Sequence changes in a minibinder against a DUF2283 domain-containing protein

The target was a DUF2283 domain-containing protein from Thermoactinomycetaceae.

Target sequence: MAYVHLVSNNRNIKVKNTDELEENSDLNLDFDASGKVIGIEFFGFTALKFRDMNNVKKIYTKNQSDKGIIYSFRLADIKPKKSVQVNGLVLYFKGEEFEDFVGLDITDVNLYGREILDSLTI

Starting minibinder: MTPREALLERWVAPIRRRIPDREEQRALVAAFRRLYARLDPDEDDVQEYRERVVVNGKTYDVTVTDFGLAGILLLEIRNENDRDRFLLQ

In silico complex, binder last:
Amino acid sequence: MAYVHLVSNNRNIKVKNTDELEENSDLNLDFDASGKVIGIEFFGFTALKFRDMNNVKKIYTKNQSDKGIIYSFRLADIKPKKSVQVNGLVLYFKGEEFEDFVGLDITDVNLYGREILDSLTI
Amino acid sequence: MTPREALLERWVAPIRRRIPDREEQRALVAAFRRLYARLDPDEDDVQEYRERVVVNGKTYDVTVTDFGLAGILLLEIRNENDRDRFLLQ
Repeated sequence: MAYVHLVSNNRNIKVKNTDELEENSDLNLDFDASGKVIGIEFFGFTALKFRDMNNVKKIYTKNQSDKGIIYSFRLADIKPKKSVQVNGLVLYFKGEEFEDFVGLDITDVNLYGREILDSLTI
Repeated sequence: MTPREALLERWVAPIRRRIPDREEQRALVAAFRRLYARLDPDEDDVQEYRERVVVNGKTYDVTVTDFGLAGILLLEIRNENDRDRFLLQ
């Protein structure tokens, strides 16, 4: 099992609700009261991939997109076939049926904080 | 309830579901809770704690890893008598 905190691990940050991702039940999303995803919980074989990460301190890459600068987290160097957009994030999957999570993009940099994201970027 | 507080209970349930023997369940849950309690939430560097659990003639290796500033937390439970690596969901 794995958990990815998308905000500082601060004791003042509270989970308002937790929802299973409709497209893939191996992902649970934790939301705060404002509707921001503050963490993602991973089950199953997806969680195994986190053990094999090469760089556990600088987990993002900064990329240019049509919508500006984004921060990308990838578990594998694989072109995704499917994606799910949630508030300020895009979740990527290897398979046509949303199987095999392979990464995410942070698309709303202001929502998550550029300074913190830069500190975790290669 | 913070994500860190929620994970204690949320991750106990999969252990109980995957490990049907009640004595093994109890031992593995207790090991997880001991290891999780050792994590310093303010530590910036990687923290990793491991405990070997011997129960019913089986040896389990329980590992909790906190990657610090990257914000990634792992729980791994491996049966050392099994050649395949095993993570509980």

Every structure was computed, and every statement about binding was inferred from those models rather than measured.

Step 1 combined P3A and I72V, and predicted affinity decreased. In the starting design, binder P3 in the first helix lay against target Y3 and V15, while I72 in the third strand met target F50, M53 and I59. The variant could not be placed reliably on the target. Both changes trimmed nonpolar side chains, so a poorer hydrophobic fit was a plausible cause. The starting design remained the incumbent.

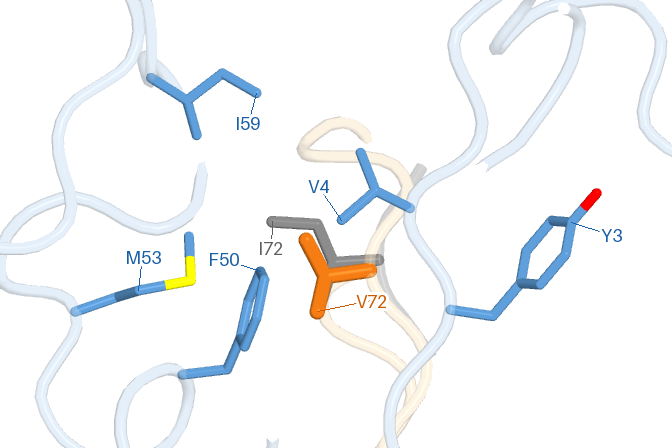
I72V near target F50, M53 and I59, with the old side chain in gray, the new one in orange and target residues in blue. Here and below, any dashes link polar atoms that lie close in one sampled model; the text counts only contacts that most of the models share.

In step 2, L75S and L88M were computed to be strongly unfavorable. Both leucines had formed main-chain hydrogen bonds with target M1, and L75 had also rested against that residue. No dependable binding mode emerged. Serine offers little nonpolar surface and may have weakened the end of the third strand, though the two changes were not separated. Neither was kept.

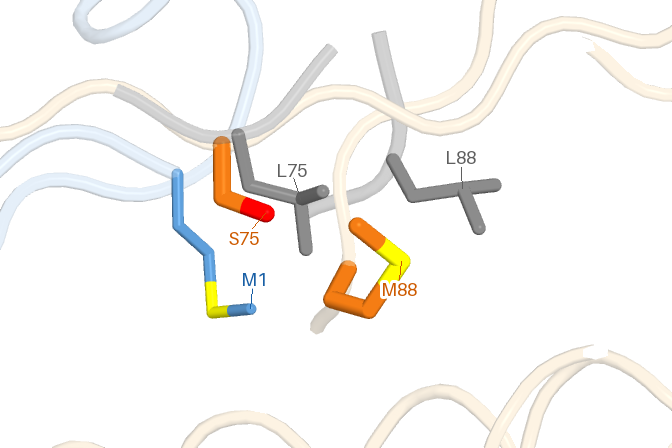
L88M and L75S beside target M1.

Step 3 introduced L74H and L75H, which were predicted to be damaging and were discarded. L74 had touched target A2, F50 and R51, next to the contact between L75 and target M1. The variant's position on the target was uncertain. Polar imidazole rings were probably poor substitutes for leucine along this largely hydrophobic stretch.

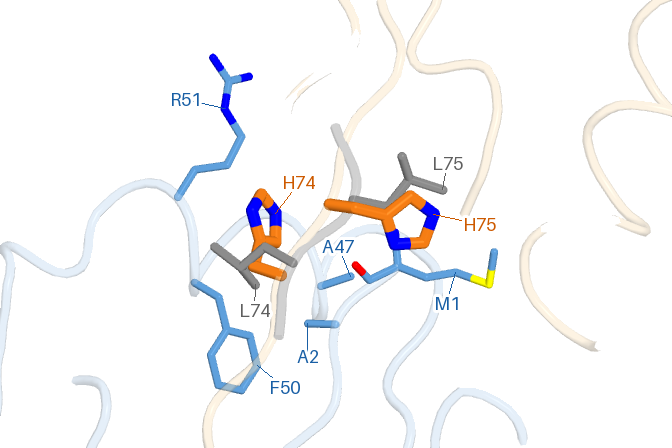
L74H and L75H with target M1, A2, F50 and R51.

With D45F and I72D in step 4, predicted affinity fell sharply, and the pair was rejected. Binder D45, in a loop, had formed a salt bridge with target K57, which phenylalanine cannot do. Aspartate at 72 would bring a charge to the nonpolar patch of target F50, M53 and I59. Either could explain why no credible complex was obtained.

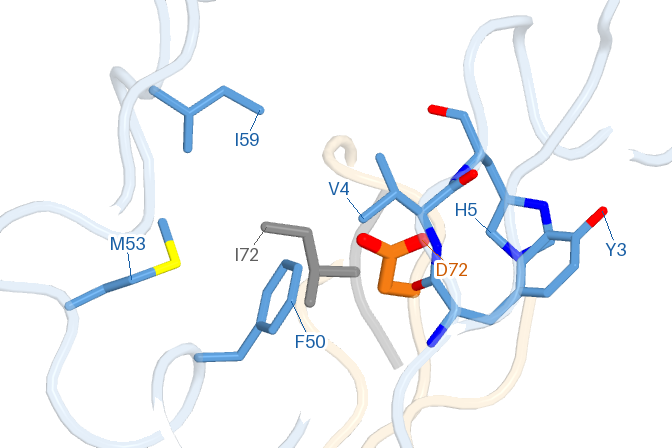
I72D, laid onto the earlier pose, near target F50, M53 and I59.

Step 5 made the single change R10F, and the predicted effect was strongly negative. From the first helix, R10 had formed salt bridges with target D30 and E41. The variant had no well-defined pose and was dropped. Phenylalanine offers neither charge nor hydrogen bond donors, suggesting that this acidic site needed a cationic partner.

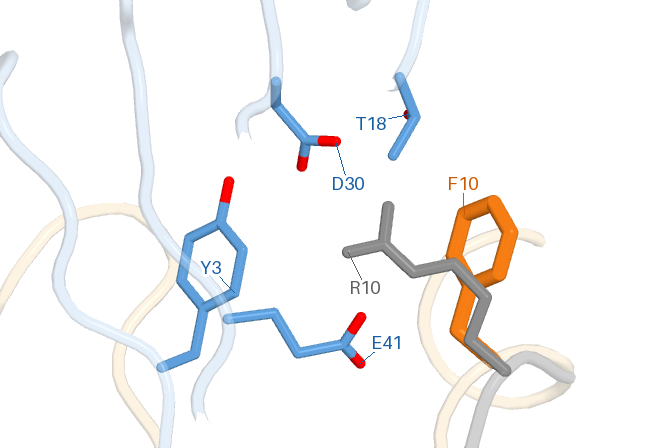
R10F, laid onto the earlier pose, with target D30 and E41.

L87E, in step 6, was predicted to be tolerated, leaving the design about level with the incumbent. L87 in the third helix had leaned on target L48, whereas glutamate made no lasting contact. Elsewhere, hydrogen bonds appeared from binder R4 to target N9 and from binder R10 to target T18. The L48 contact seemed dispensable, but the change was not adopted.

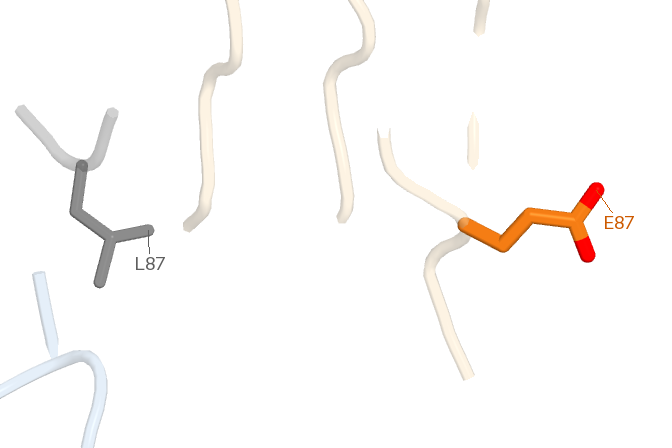
L87E, with the old binder laid onto the new pose and no target residue close enough to be drawn.

Step 7 paired G71N with L73W and was computed to be unfavorable. Binder G71 and L73 had hydrogen-bonded through their backbones to target H5 and Y3, as in a shared β-sheet. The variant did not dock convincingly and was set aside. Glycine allows conformations that are difficult for most residues, and tryptophan is bulky, so either replacement might have disturbed the strand pairing.

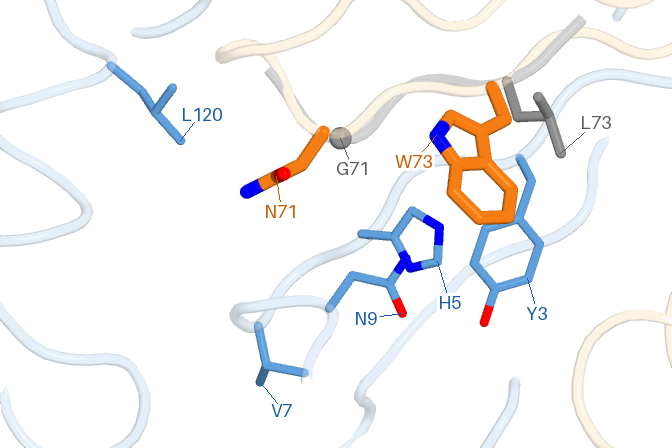
G71N and L73W near target Y3 and H5.

In step 8, F67L and Q89I left predicted affinity essentially unchanged. Leucine preserved the contact between binder loop position 67 and target V56. At the binder's C terminus, Q89 had only grazed the target, while isoleucine lay against target M1, G44 and A47 and gained a backbone hydrogen bond with M1. These additions brought no net benefit, and the incumbent stood.

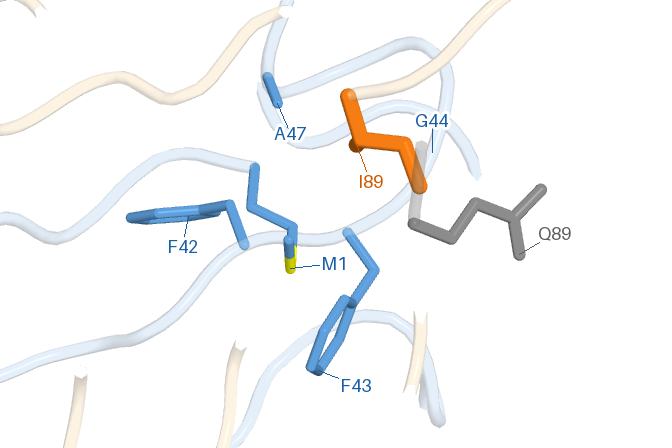
Q89I with target M1, G44 and A47, the old binder laid onto the new pose.

Step 9 brought A6Y and T65K, which were predicted to be advantageous. A6 in the first helix had made no persistent contact. Tyrosine reached target Y3, I13, V15 and D30 and hydrogen-bonded to D30, its ring and hydroxyl suiting a surface that was partly nonpolar and partly acidic. In the second strand, T65 had hydrogen-bonded to target R51, and lysine bonded to that residue's backbone. The binder's N terminus also adjusted: its M1 formed a main-chain hydrogen bond with target I13, P3 met target H5 and N9, and T2 left target R11. The tyrosine offered the more obvious explanation, but it was not tested alone. This variant became the incumbent.

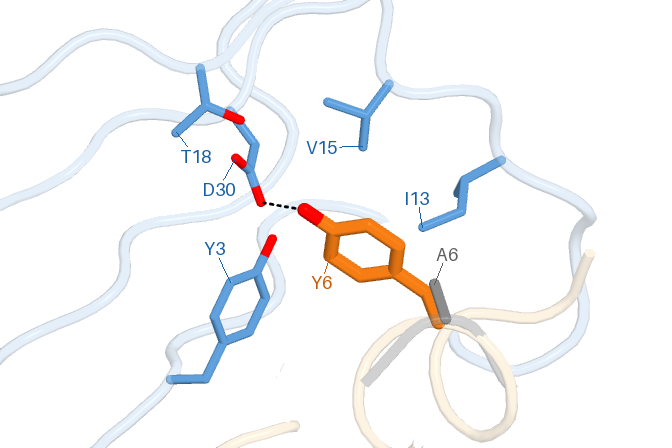
A6Y with target Y3, I13, V15 and D30, the old binder laid onto the new pose.

For D44Q and I72L in step 10, the predicted effect was negative. Binder loop position 44 only brushed target K57 with either side chain. In the incumbent, I72 touched target V4, F50, M53 and F73, but leucine retained only F50 and M53. Binder V46 also lost target V56, and K65 lost its bond to target R51. The patch may have preferred the shape of isoleucine, although the loss of charge near K57 could also have mattered. Both changes were rejected.

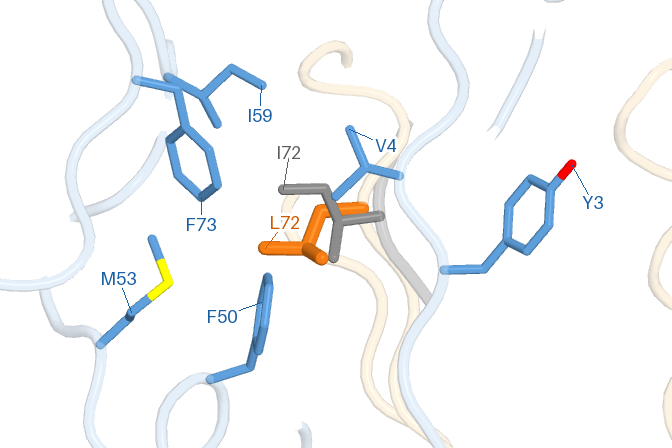
I72L among target V4, F50, M53 and F73.

Predicted affinity decreased in step 11, with Y6H and R85A. Of the partners of Y6, histidine kept only target V15, losing the hydrogen bond to D30, and the binder's N terminus returned toward its starting arrangement. Alanine at 85 removed a positive charge from near target R51, which might have been expected to help. The shorter ring at position 6 therefore seemed the likelier cause, and the incumbent was retained.

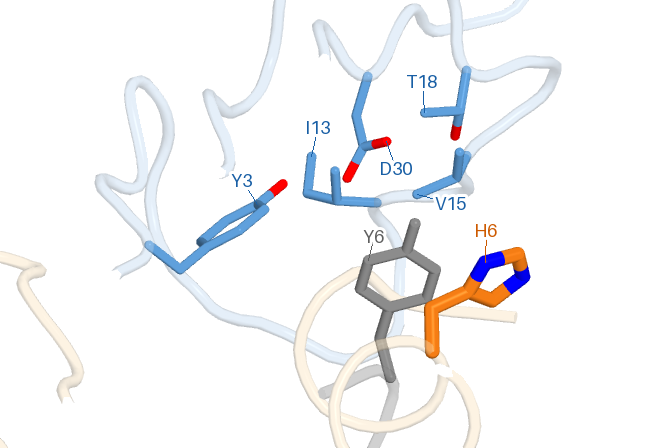
Y6H near target Y3, I13, V15 and D30.

Step 12 tested F67R and G71N, a combination predicted to be severely damaging. F67 had covered target M53 and V56, and G71 had bonded to the backbone of target H5. The variant yielded no trustworthy pose and was discarded. Arginine would place a charge on a nonpolar surface near target K57. G71N had now appeared in two unfavorable pairs, which cast suspicion on it without isolating its effect.

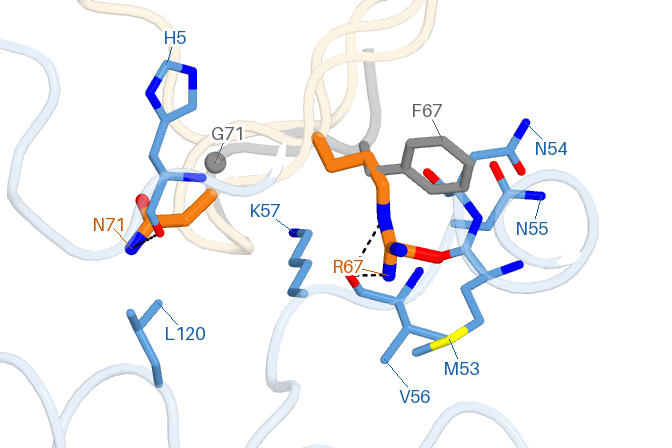
F67R and G71N with target H5, M53, V56 and K57.

R10Y and L74V, in step 13, were computed to be highly unfavorable. Tyrosine hydrogen-bonded to target Y3 and D30 and touched V15 and I38, but the salt bridges of R10 were gone. Valine at 74 kept target R51 and exchanged A2 for F50. Binder W11 also lost its hydrogen bond to target E41. As with R10F, an aromatic ring apparently could not replace the charge, although L74V may have contributed. The pair was not carried forward.

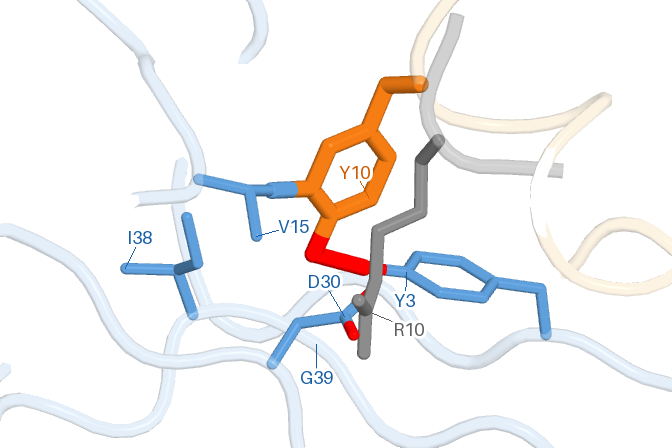
R10Y with target Y3, V15, D30 and I38, the old binder laid onto the new pose.

Step 14 made Y6A and L88R, and predicted affinity declined. Alanine gave up the contacts of Y6, while arginine at 88 merely skimmed target M1, against which leucine had rested. The binder shifted, and its M1 and P3 lost the contacts gained in step 9. This was consistent with Y6 anchoring the first helix, though L88R clouded the comparison. The incumbent was unchanged.

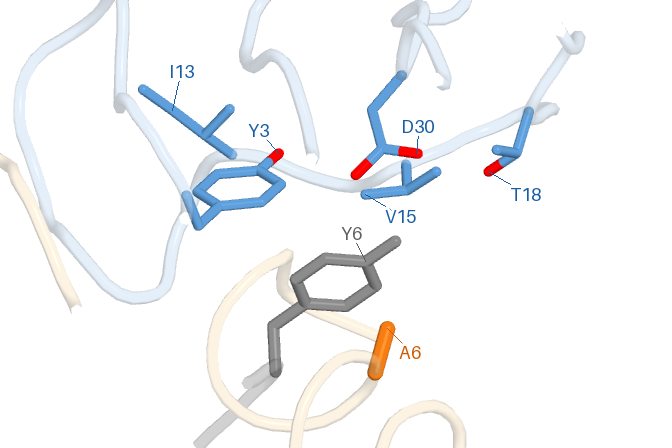
Y6A near target Y3, I13, V15 and D30.

In step 15, P14R and F86Q had a positive predicted effect. P14 in the first helix had touched target M1 and F43. Arginine kept both and added a salt bridge with target E41, although binder Y6 no longer lay against target Y3 and D30. Position 86 had no sustained target contact before or after. The added charge pairing, and perhaps the removal of a proline from a helix, could account for the gain, but F86Q could not be excluded. Both changes entered the incumbent.

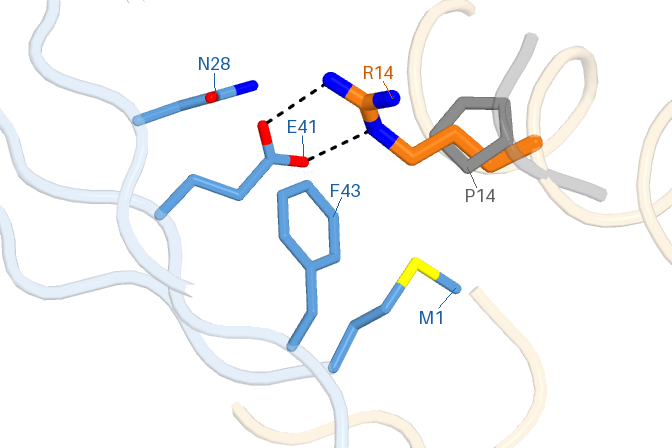
P14R with target M1, E41 and F43.

L73K alone, in step 16, increased predicted affinity and was carried forward. Lysine made the same backbone hydrogen bond with target Y3 as leucine, with no new contact of its own. Elsewhere, binder R4 gained a backbone hydrogen bond to target N9, Y6 again lay against target D30, and L7 reached target H5, while R14 fitted less closely against target E41. The contacts did not directly explain the gain, which may have reflected a reseating of the first helix.

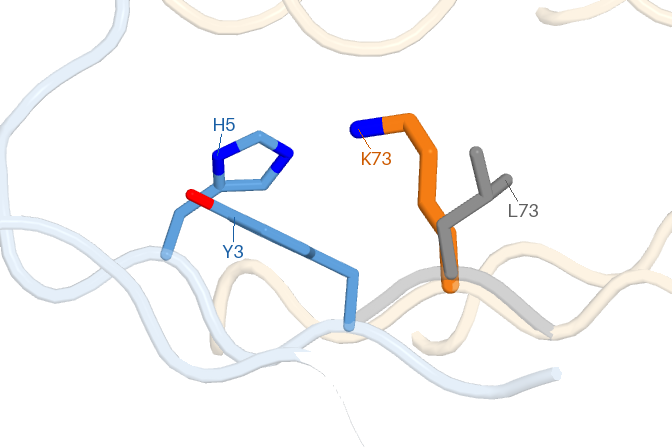
L73K beside target Y3 and H5.

Step 17, R18L, was computed to be neutral. Neither side chain at this position in the first helix engaged the target consistently, which probably explained the indifference to charge. The incumbent kept R18.

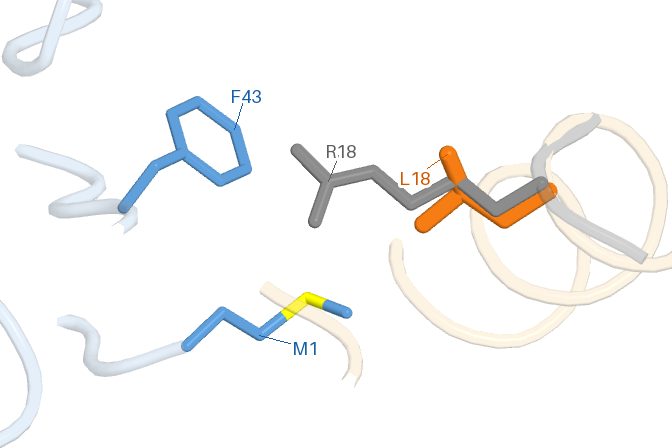
R18L with target M1 and F43.

T2H and L74E in step 18 lowered predicted affinity substantially. T2 had made only glancing contacts, whereas histidine bonded to the backbone of target N10 and lay against R11. Binder M1 switched from target I13 to V15, and P3 left target H5 and N9. Glutamate at 74 touched target A2 and F50 but lost R51, despite their opposite charges. Placing a carboxylate on nonpolar surface may have been costly, as may the N-terminal rearrangement. Neither change was kept.

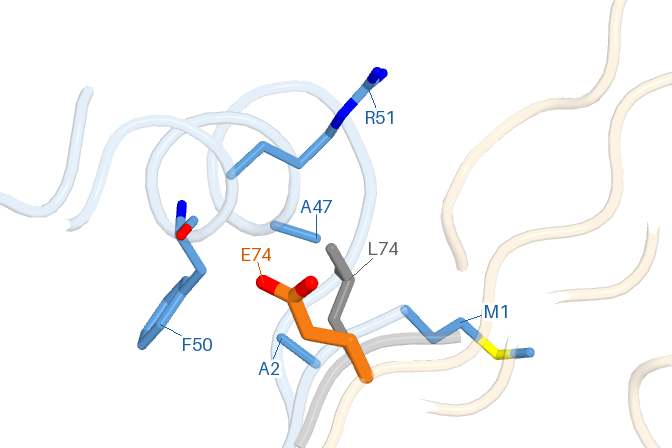
L74E with target A2, F50 and R51.

Step 19 combined L7Y and D45S, which were predicted to be very damaging and were rejected. L7 had fitted against target Y3 and H5, but tyrosine touched only Y3, and binder R4 lost its bond to target N9. Serine at 45 gave up the salt bridge with target K57. A poorer fit of the first helix, the missing charge pair, or both could have been responsible.

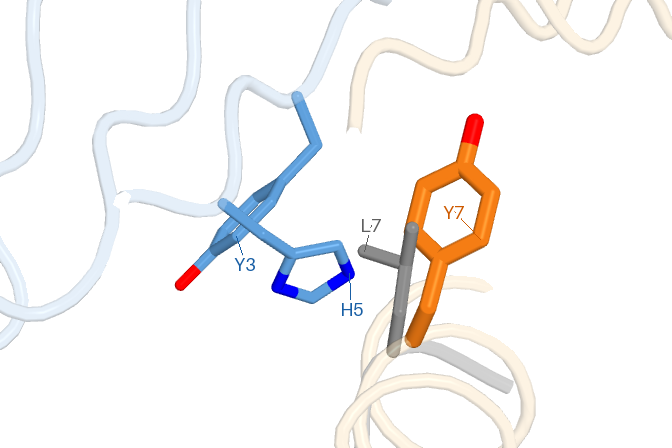
L7Y beside target Y3 and H5.

The best design overall was that of step 16, carrying A6Y, P14R, T65K, L73K and F86Q. Its interface was modelled with confidence, and its predicted binding was far better than that of the starting design.

Final minibinder: MTPREYLLERWVARIRRRIPDREEQRALVAAFRRLYARLDPDEDDVQEYRERVVVNGKTYDVTVKDFGLAGIKLLEIRNENDRDRQLLQ

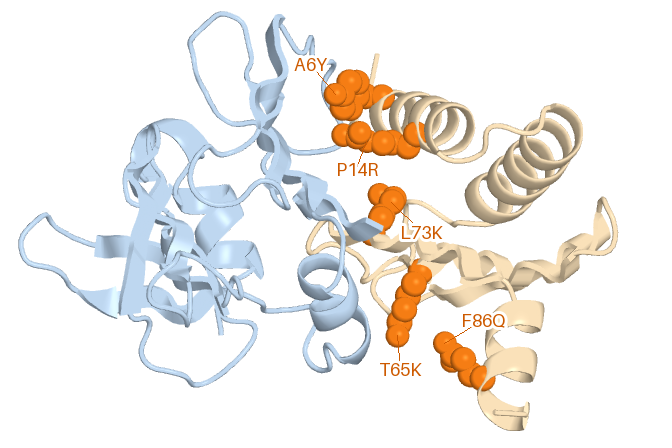
The whole final complex, with the target in pale blue, the binder in pale orange and side chains differing from the start as orange spheres.

Overall, the predictions favored a binder whose positions 71 to 75 paired through the backbone with target M1, Y3 and H5. Along this stretch they favored glycine at 71, isoleucine at 72 against target V4, F50, M53 and F73, lysine over leucine at 73, and leucines at 74 and 75. In the first helix they favored arginines at 10 and 14 facing target E41, and a tyrosine at 6 spanning target I13, V15 and D30, with L7 and W11 lying against target Y3. The favored design also placed acidic residues at 44, 45 and 76 opposite target K57 and R51, K65 on the backbone of R51, and a hydrophobic residue at 67 on target V56. Positions 18, 87 and 89 appeared permissive. The predictions argued against aromatic residues at 10, shorter side chains at 6, polar or charged residues at 67, 72, 74 and 75, and loss of the charge at 45. Most of these preferences came from paired changes, and only R10F and L73K shifted the prediction when tested alone.